# Minibinder replacements at the surface of a DUF4864 protein

A phenylalanine on a helical stretch of the target marked the site, forming a greasy patch with two isoleucines and a methionine, with an arginine alongside. The target was a DUF4864 domain-containing protein from Alphaproteobacteria, and its partner was a 79-residue minibinder. All structures and binding outcomes here were computed predictions, and none was measured at the bench.

Target sequence: MRSVLFAGVSFFLLSFPAIAQKEPVTSVIGSQFAAFLNNDAETAFTYASPNIRRIFGTPERFGEMVQQGYPMVWRPAEVRYLDLREVAGSLWQRVMITDQSGAVHLLDYQMVNLESGWKINAVHLLKGQADSV

Starting binder: QKKSSSYFMSEEEIKIFVRFFAQQNGIYDEKEIKKAAKYVLKEIKKRGHFKNFGELMKFIPDLVYEFAEKVYEEEEEEQ

Co-folded model of the target and the binder:
Amino acid sequence: MRSVLFAGVSFFLLSFPAIAQKEPVTSVIGSQFAAFLNNDAETAFTYASPNIRRIFGTPERFGEMVQQGYPMVWRPAEVRYLDLREVAGSLWQRVMITDQSGAVHLLDYQMVNLESGWKINAVHLLKGQADSV
Amino acid sequence: QKKSSSYFMSEEEIKIFVRFFAQQNGIYDEKEIKKAAKYVLKEIKKRGHFKNFGELMKFIPDLVYEFAEKVYEEEEEEQ
Repeated sequence: MRSVLFAGVSFFLLSFPAIAQKEPVTSVIGSQFAAFLNNDAETAFTYASPNIRRIFGTPERFGEMVQQGYPMVWRPAEVRYLDLREVAGSLWQRVMITDQSGAVHLLDYQMVNLESGWKINAVHLLKGQADSV
Repeated sequence: QKKSSSYFMSEEEIKIFVRFFAQQNGIYDEKEIKKAAKYVLKEIKKRGHFKNFGELMKFIPDLVYEFAEKVYEEEEEEQ
């Protein structure tokens, strides 16, 4: 009974429509925030896509980039998930981050669904304009 | 090669980052990606010095974002 259920169903679910993947997307992004807050760049790096992992090479270098270049991502005080949009075959999750100083930032997270699960493929910091309604 | 302000990564690595950021901004045309890379490399050399890896990694996407806005403006004008 156990082994039959395991083999037949789980693998085909990886091709689900993008709309059905909304909560898994925000779960991955939230897990990376939690890893940063725990000073765990190694775990945070596991949520990055193969392209990001190749570019930065190591969790240490990835963590340095985030800490030094995106302090609102390294230490978010509050996170709110806004619209999830499909653009040119990719999912983009808009994220509102309040940083430790109370400043509000808007970011767009490009999400890709790989065999290893949802991964963060890009993060675009917007011009500080809140575009949620 | 990597003896200037870009000690943190090579020109080839910078081009990879430029492509990545350009694509996240909707630029997939190879000619435009190459233009963005030349622009970013030129600006990095012009500035000449970066305090750390993070400063460089903030500079690159900011320039690519500005480049992408110009591409969108040109496309609208041509339509």

At the outset, the binder's first helix laid Phe17 against target Ile55 and Phe56, and Phe20 against target Ile52 and Ile55. From its third helix, Phe53 and Met57 both reached target Phe56 and Met65. Each mutant was made from and compared with the template, meaning the best design up to that point.

## 1. Gly54Glu

Gly54Glu, in the third helix, was predicted to be deleterious. The glycine's backbone had hydrogen-bonded to target Gln68, whereas the mutant could not be placed reliably on the target. So close a backbone approach may have left little room for a charged side chain.

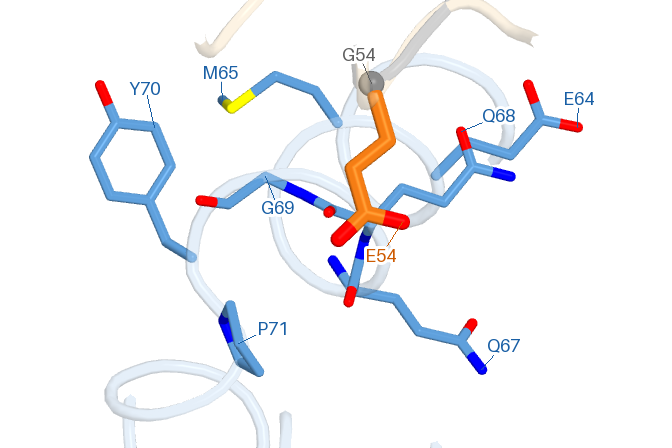
Gly54Glu overlaid on the template's pose, with the old residue gray, the new one orange and target residues, including Glu64 and Gln68, blue. The close-ups each come from a single predicted structure, whose polar contacts are dashed; only those that persist from model to model count as bonds in the text.

## 2. Phe53Asp

Next door, Phe53Asp was also predicted to be deleterious. The ring had rested on target Phe56, Arg61 and Met65, and with aspartate the binding mode became uncertain. A short carboxylate was probably a poor substitute for a broad nonpolar face, even near an arginine.

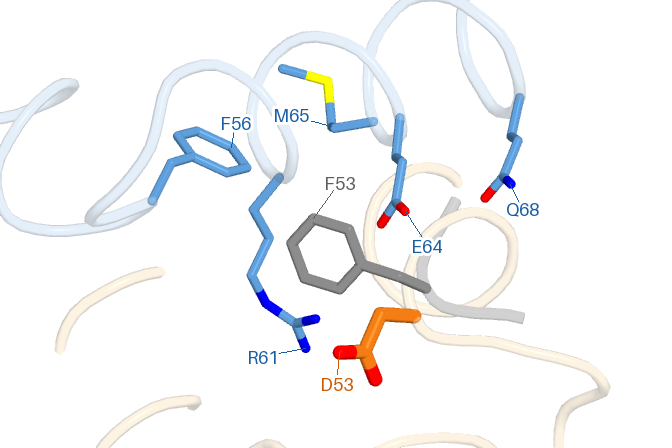
Phe53Asp overlaid on the template's pose, near target Phe56, Arg61 and Met65.

## 3. Met9Arg

Met9Arg, in the loop before the first helix, was predicted to be strongly beneficial, and the mutant became the template. Methionine had only grazed target Arg61, and arginine found no lasting partner, but the binder shifted. Its Phe20 gained target Phe56 and its Lys58 gained target Gln68, while binder Phe8, Asn52 and Phe53 lost their respective contacts with target Arg61, Gln68 and Met65. The benefit may have come from this reseating, since no direct contact explained it.

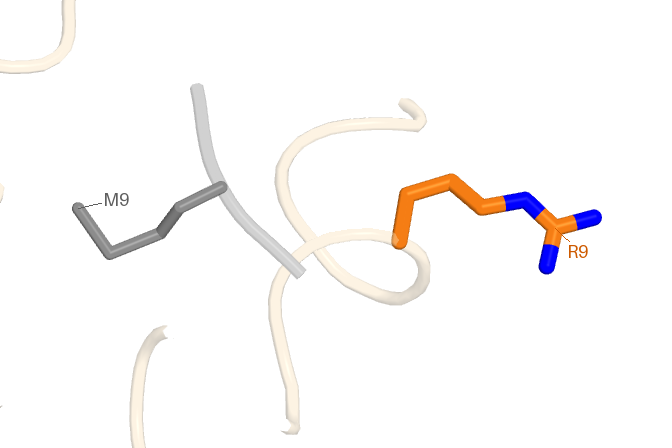
Met9Arg, with the previous binder overlaid on the new pose and no target residue near enough to show.

## 4. Gln24His

In the first helix, Gln24His was predicted to be strongly deleterious. Glutamine had lain against target Ala122 and hydrogen-bonded to the backbone of target Val123. Histidine kept the bond but lost the packing, and binder Lys58 left target Gln68. A rigid ring perhaps fitted this strand less well than a flexible amide.

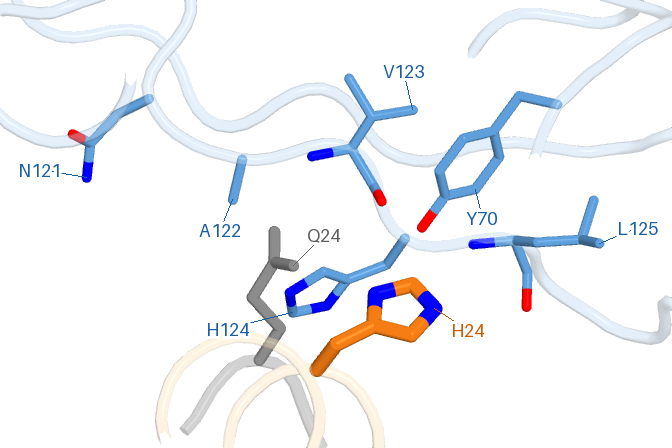
Gln24His beside target Tyr70, Ala122, Val123 and His124.

## 5. Phe21Ile

The prediction for Phe21Ile was strongly deleterious. This first-helix ring had only brushed target Phe56 and Tyr70, yet without it no dependable arrangement of the complex emerged. Such light contacts hardly explained the loss, though the ring may have braced the binder's own fold.

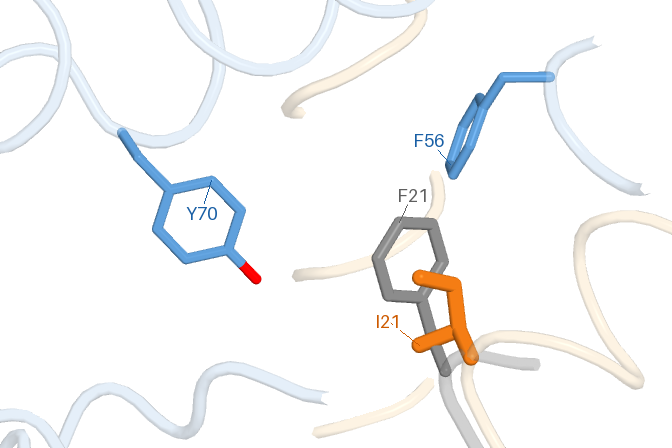
Phe21Ile overlaid on the template's pose, with target Phe56 and Tyr70.

## 6. Phe17Tyr

Phe17Tyr was predicted to be beneficial and was carried forward. Tyrosine preserved the first helix's packing against target Ile55 and Phe56 and added a hydrogen bond to target Arg61. A ring with a polar tip seemed well suited to this border between greasy and charged surface.

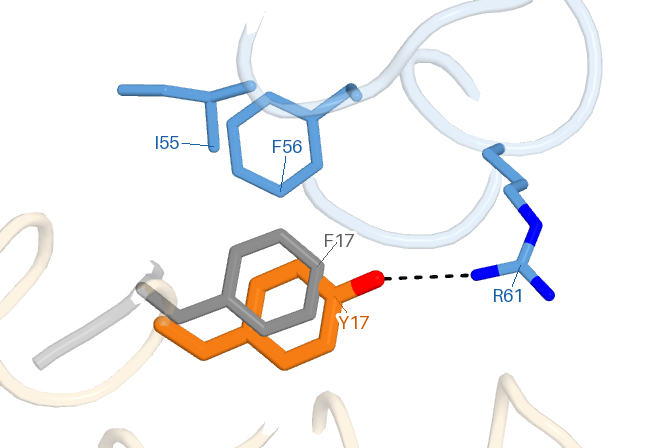
Phe17Tyr with target Ile55, Phe56 and Arg61.

## 7. Ile27Val

The loop replacement Ile27Val was predicted to be neutral and was not kept. Neither side chain held a persistent contact with the target, so trimming one carbon presumably cost the interface little.

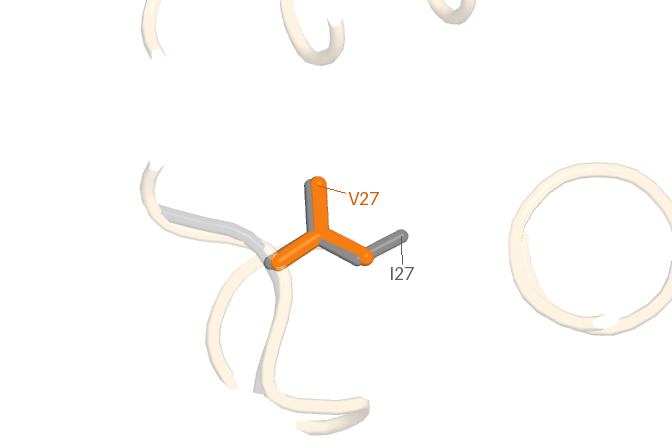
Ile27Val, with no target residue close enough to draw.

## 8. Phe53Leu

Phe53Leu was predicted to be strongly deleterious. In this template the ring lay against target Arg61 and Glu64, and leucine retained only Glu64. The binder moved, breaking its Tyr17 hydrogen bond to target Arg61 and separating its Phe20 and Phe21 from target Ile55 and Met65, respectively. Together with the aspartate result, this suggested a need for the ring's size and flatness, beyond hydrophobicity alone.

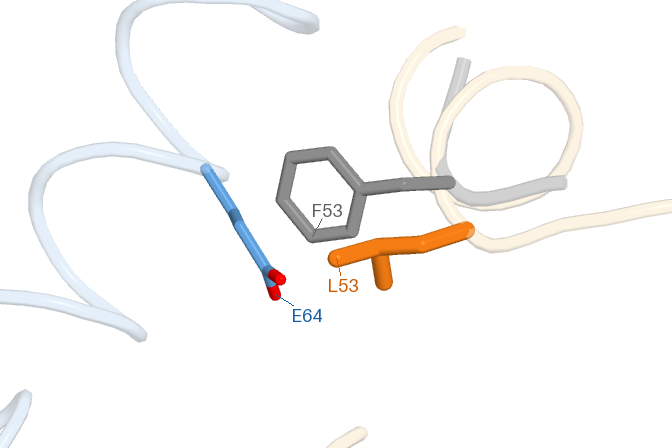
Phe53Leu near target Glu64, with the previous binder overlaid on the new pose.

## 9. Phe20Ile

Back in the first helix, Phe20Ile was predicted to be strongly deleterious. Phenylalanine had spanned target Ile52, Ile55, Phe56 and Met65. The mutant docked differently, its isoleucine merely skimming target Asn51, Gln110, Asn121 and Ala122. The ring had probably anchored the helix on the hydrophobic patch in a way a shorter, branched chain could not.

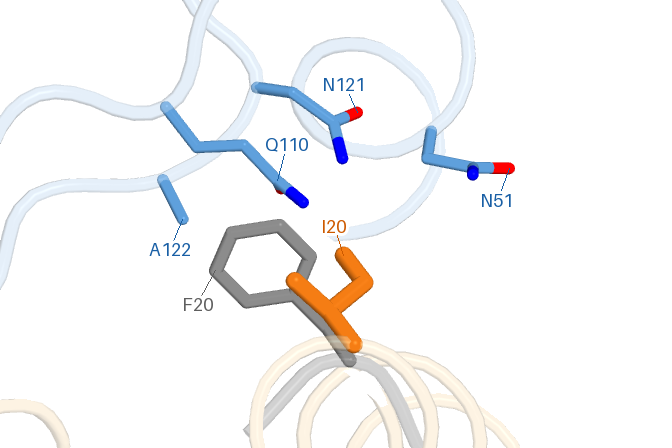
Phe20Ile with target Asn51, Gln110, Asn121 and Ala122, the previous binder overlaid on the new pose.

## 10. Gln24Asn

Gln24Asn was predicted to be neutral, leaving the template unchanged. Asparagine gave up target Ala122 but kept the hydrogen bond to target Val123 and packed against that residue. It also hydrogen-bonded to target Tyr70 and, backbone to backbone, to target Leu125. Either amide apparently suited the strand.

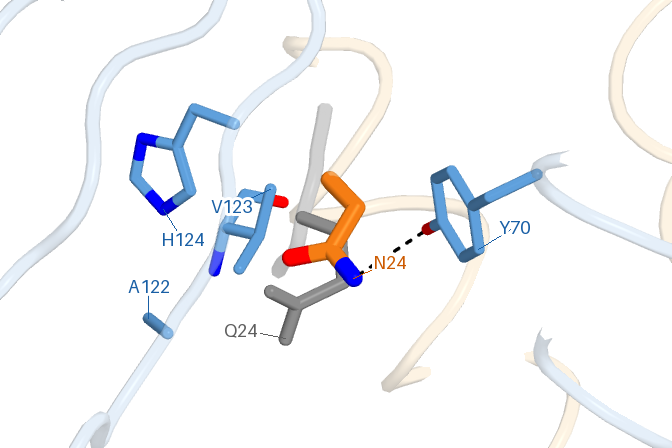
Gln24Asn with target Tyr70, Ala122, Val123 and His124.

## 11. Gln24Trp

At the same position, Gln24Trp was predicted to be deleterious. The indole lay against target Tyr70, Ala122 and Val123, and a main-chain hydrogen bond formed with target Leu125, but the bond to Val123 disappeared. Extra packing seemingly could not replace an amide. Bulk alone was an unlikely cause, because the smaller histidine had been strongly disfavored.

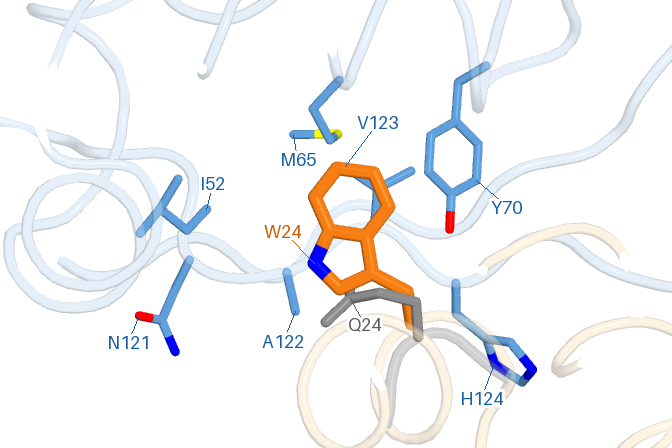
Gln24Trp among target residues including Tyr70, Ala122 and Val123.

## 12. Pro61Phe

Pro61Phe, in the third helix, was predicted to be beneficial and entered the template. Proline had scarcely reached target Gly69, whereas phenylalanine covered both Gly69 and Tyr70. Binder Lys58 regained target Gln68 and binder Tyr72 met target Lys127, although binder Phe21 lost target Tyr70. The ring plausibly filled the space over the glycine, and removing proline may also have steadied the helix.

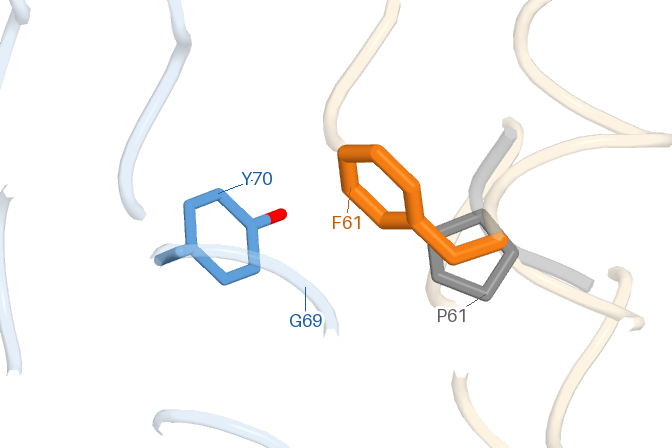
Pro61Phe with target Gly69 and Tyr70.

## 13. Lys35Glu

Reversing a second-helix charge with Lys35Glu was predicted to be neutral. Neither residue engaged the target consistently. A new contact between binder Tyr65 and target Lys127 brought no evident advantage, and lysine stayed.

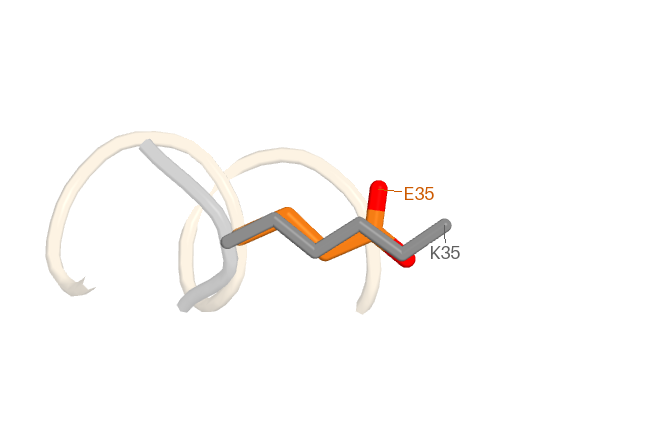
Lys35Glu, with no target residue within drawing range.

## 14. Gln23Lys

Gln23Lys, in the first helix, was predicted to be deleterious. The backbone hydrogen bond to target His124 survived, but binder Phe53 lost target Glu64 and binder Tyr72 lost target Lys127. The cost appeared indirect, as the local contact did not account for it.

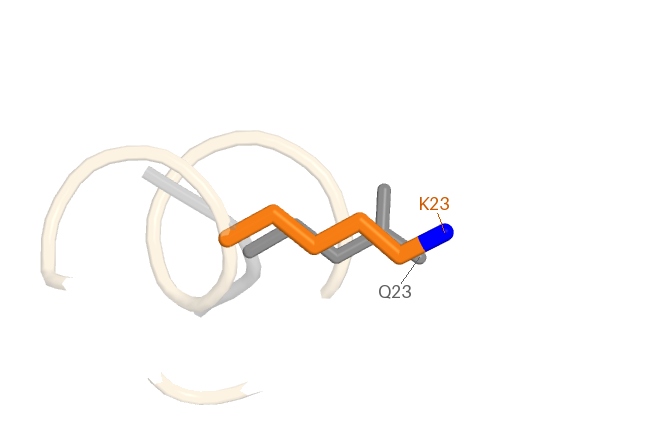
Gln23Lys, drawn without any target residues.

## 15. Tyr17Phe

The reversion Tyr17Phe was predicted to be strongly deleterious. Both rings sat on target Ile55 and Phe56, but binder Phe20 lost target Met65 and binder Tyr72 lost target Lys127. The tyrosine's hydrogen bond to target Arg61 was already absent from this template, so that bond could not readily explain the preference. The hydroxyl may have influenced how the whole binder sat.

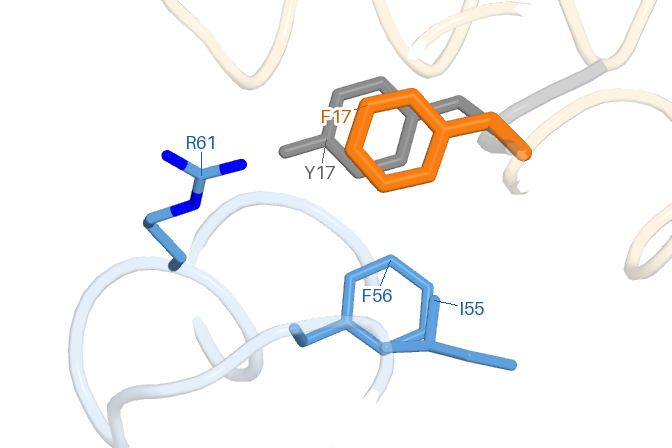
Tyr17Phe with target Ile55, Phe56 and Arg61.

## 16. Glu55Gly

Glu55Gly was predicted to be neutral and was not adopted. This third-helix position had no stable target contact before or after, and glycine's usual cost to a helix was not apparent.

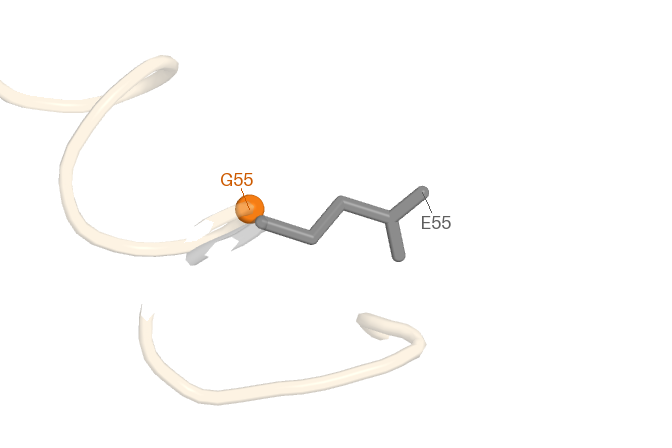
Glu55Gly, with no target residue near enough to appear.

## The resulting design and what the target favored

The best design was Met9Arg/Phe17Tyr/Pro61Phe, predicted to be far better than the start, with a confidently modelled interface.

Final binder: QKKSSSYFRSEEEIKIYVRFFAQQNGIYDEKEIKKAAKYVLKEIKKRGHFKNFGELMKFIFDLVYEFAEKVYEEEEEEQ

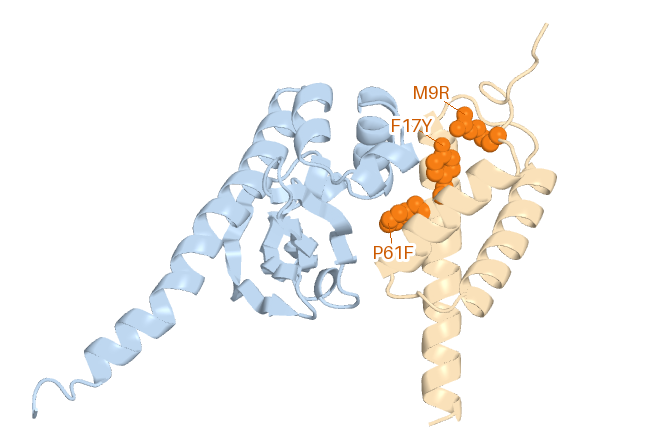
The final complex, with the target pale blue, the binder pale orange and the side chains of Met9Arg/Phe17Tyr/Pro61Phe as orange spheres.

The predictions favored an aromatic face built from two binder helices. On the first, Tyr17 and Phe20 covered target Ile55 and Phe56, while Phe20 and Phe21 met target Met65. On the third, Phe53 lay against target Phe56, Arg61 and Glu64, and Phe61 extended the face to target Gly69 and Tyr70. Around this core, the preferred binder residues were an amide at 24 for the backbone of target Val123, glycine at 54 for a close approach, and arginine at 9, apparently acting indirectly.

The replacements to avoid, by these predictions, were aliphatic chains for the binder's rings at 20, 21 and 53, acids at 53 or 54, rings at 24, lysine at 23 and loss of the hydroxyl at 17. Binder positions 27, 35 and 55 each tolerated the one replacement tried, without predicted gain.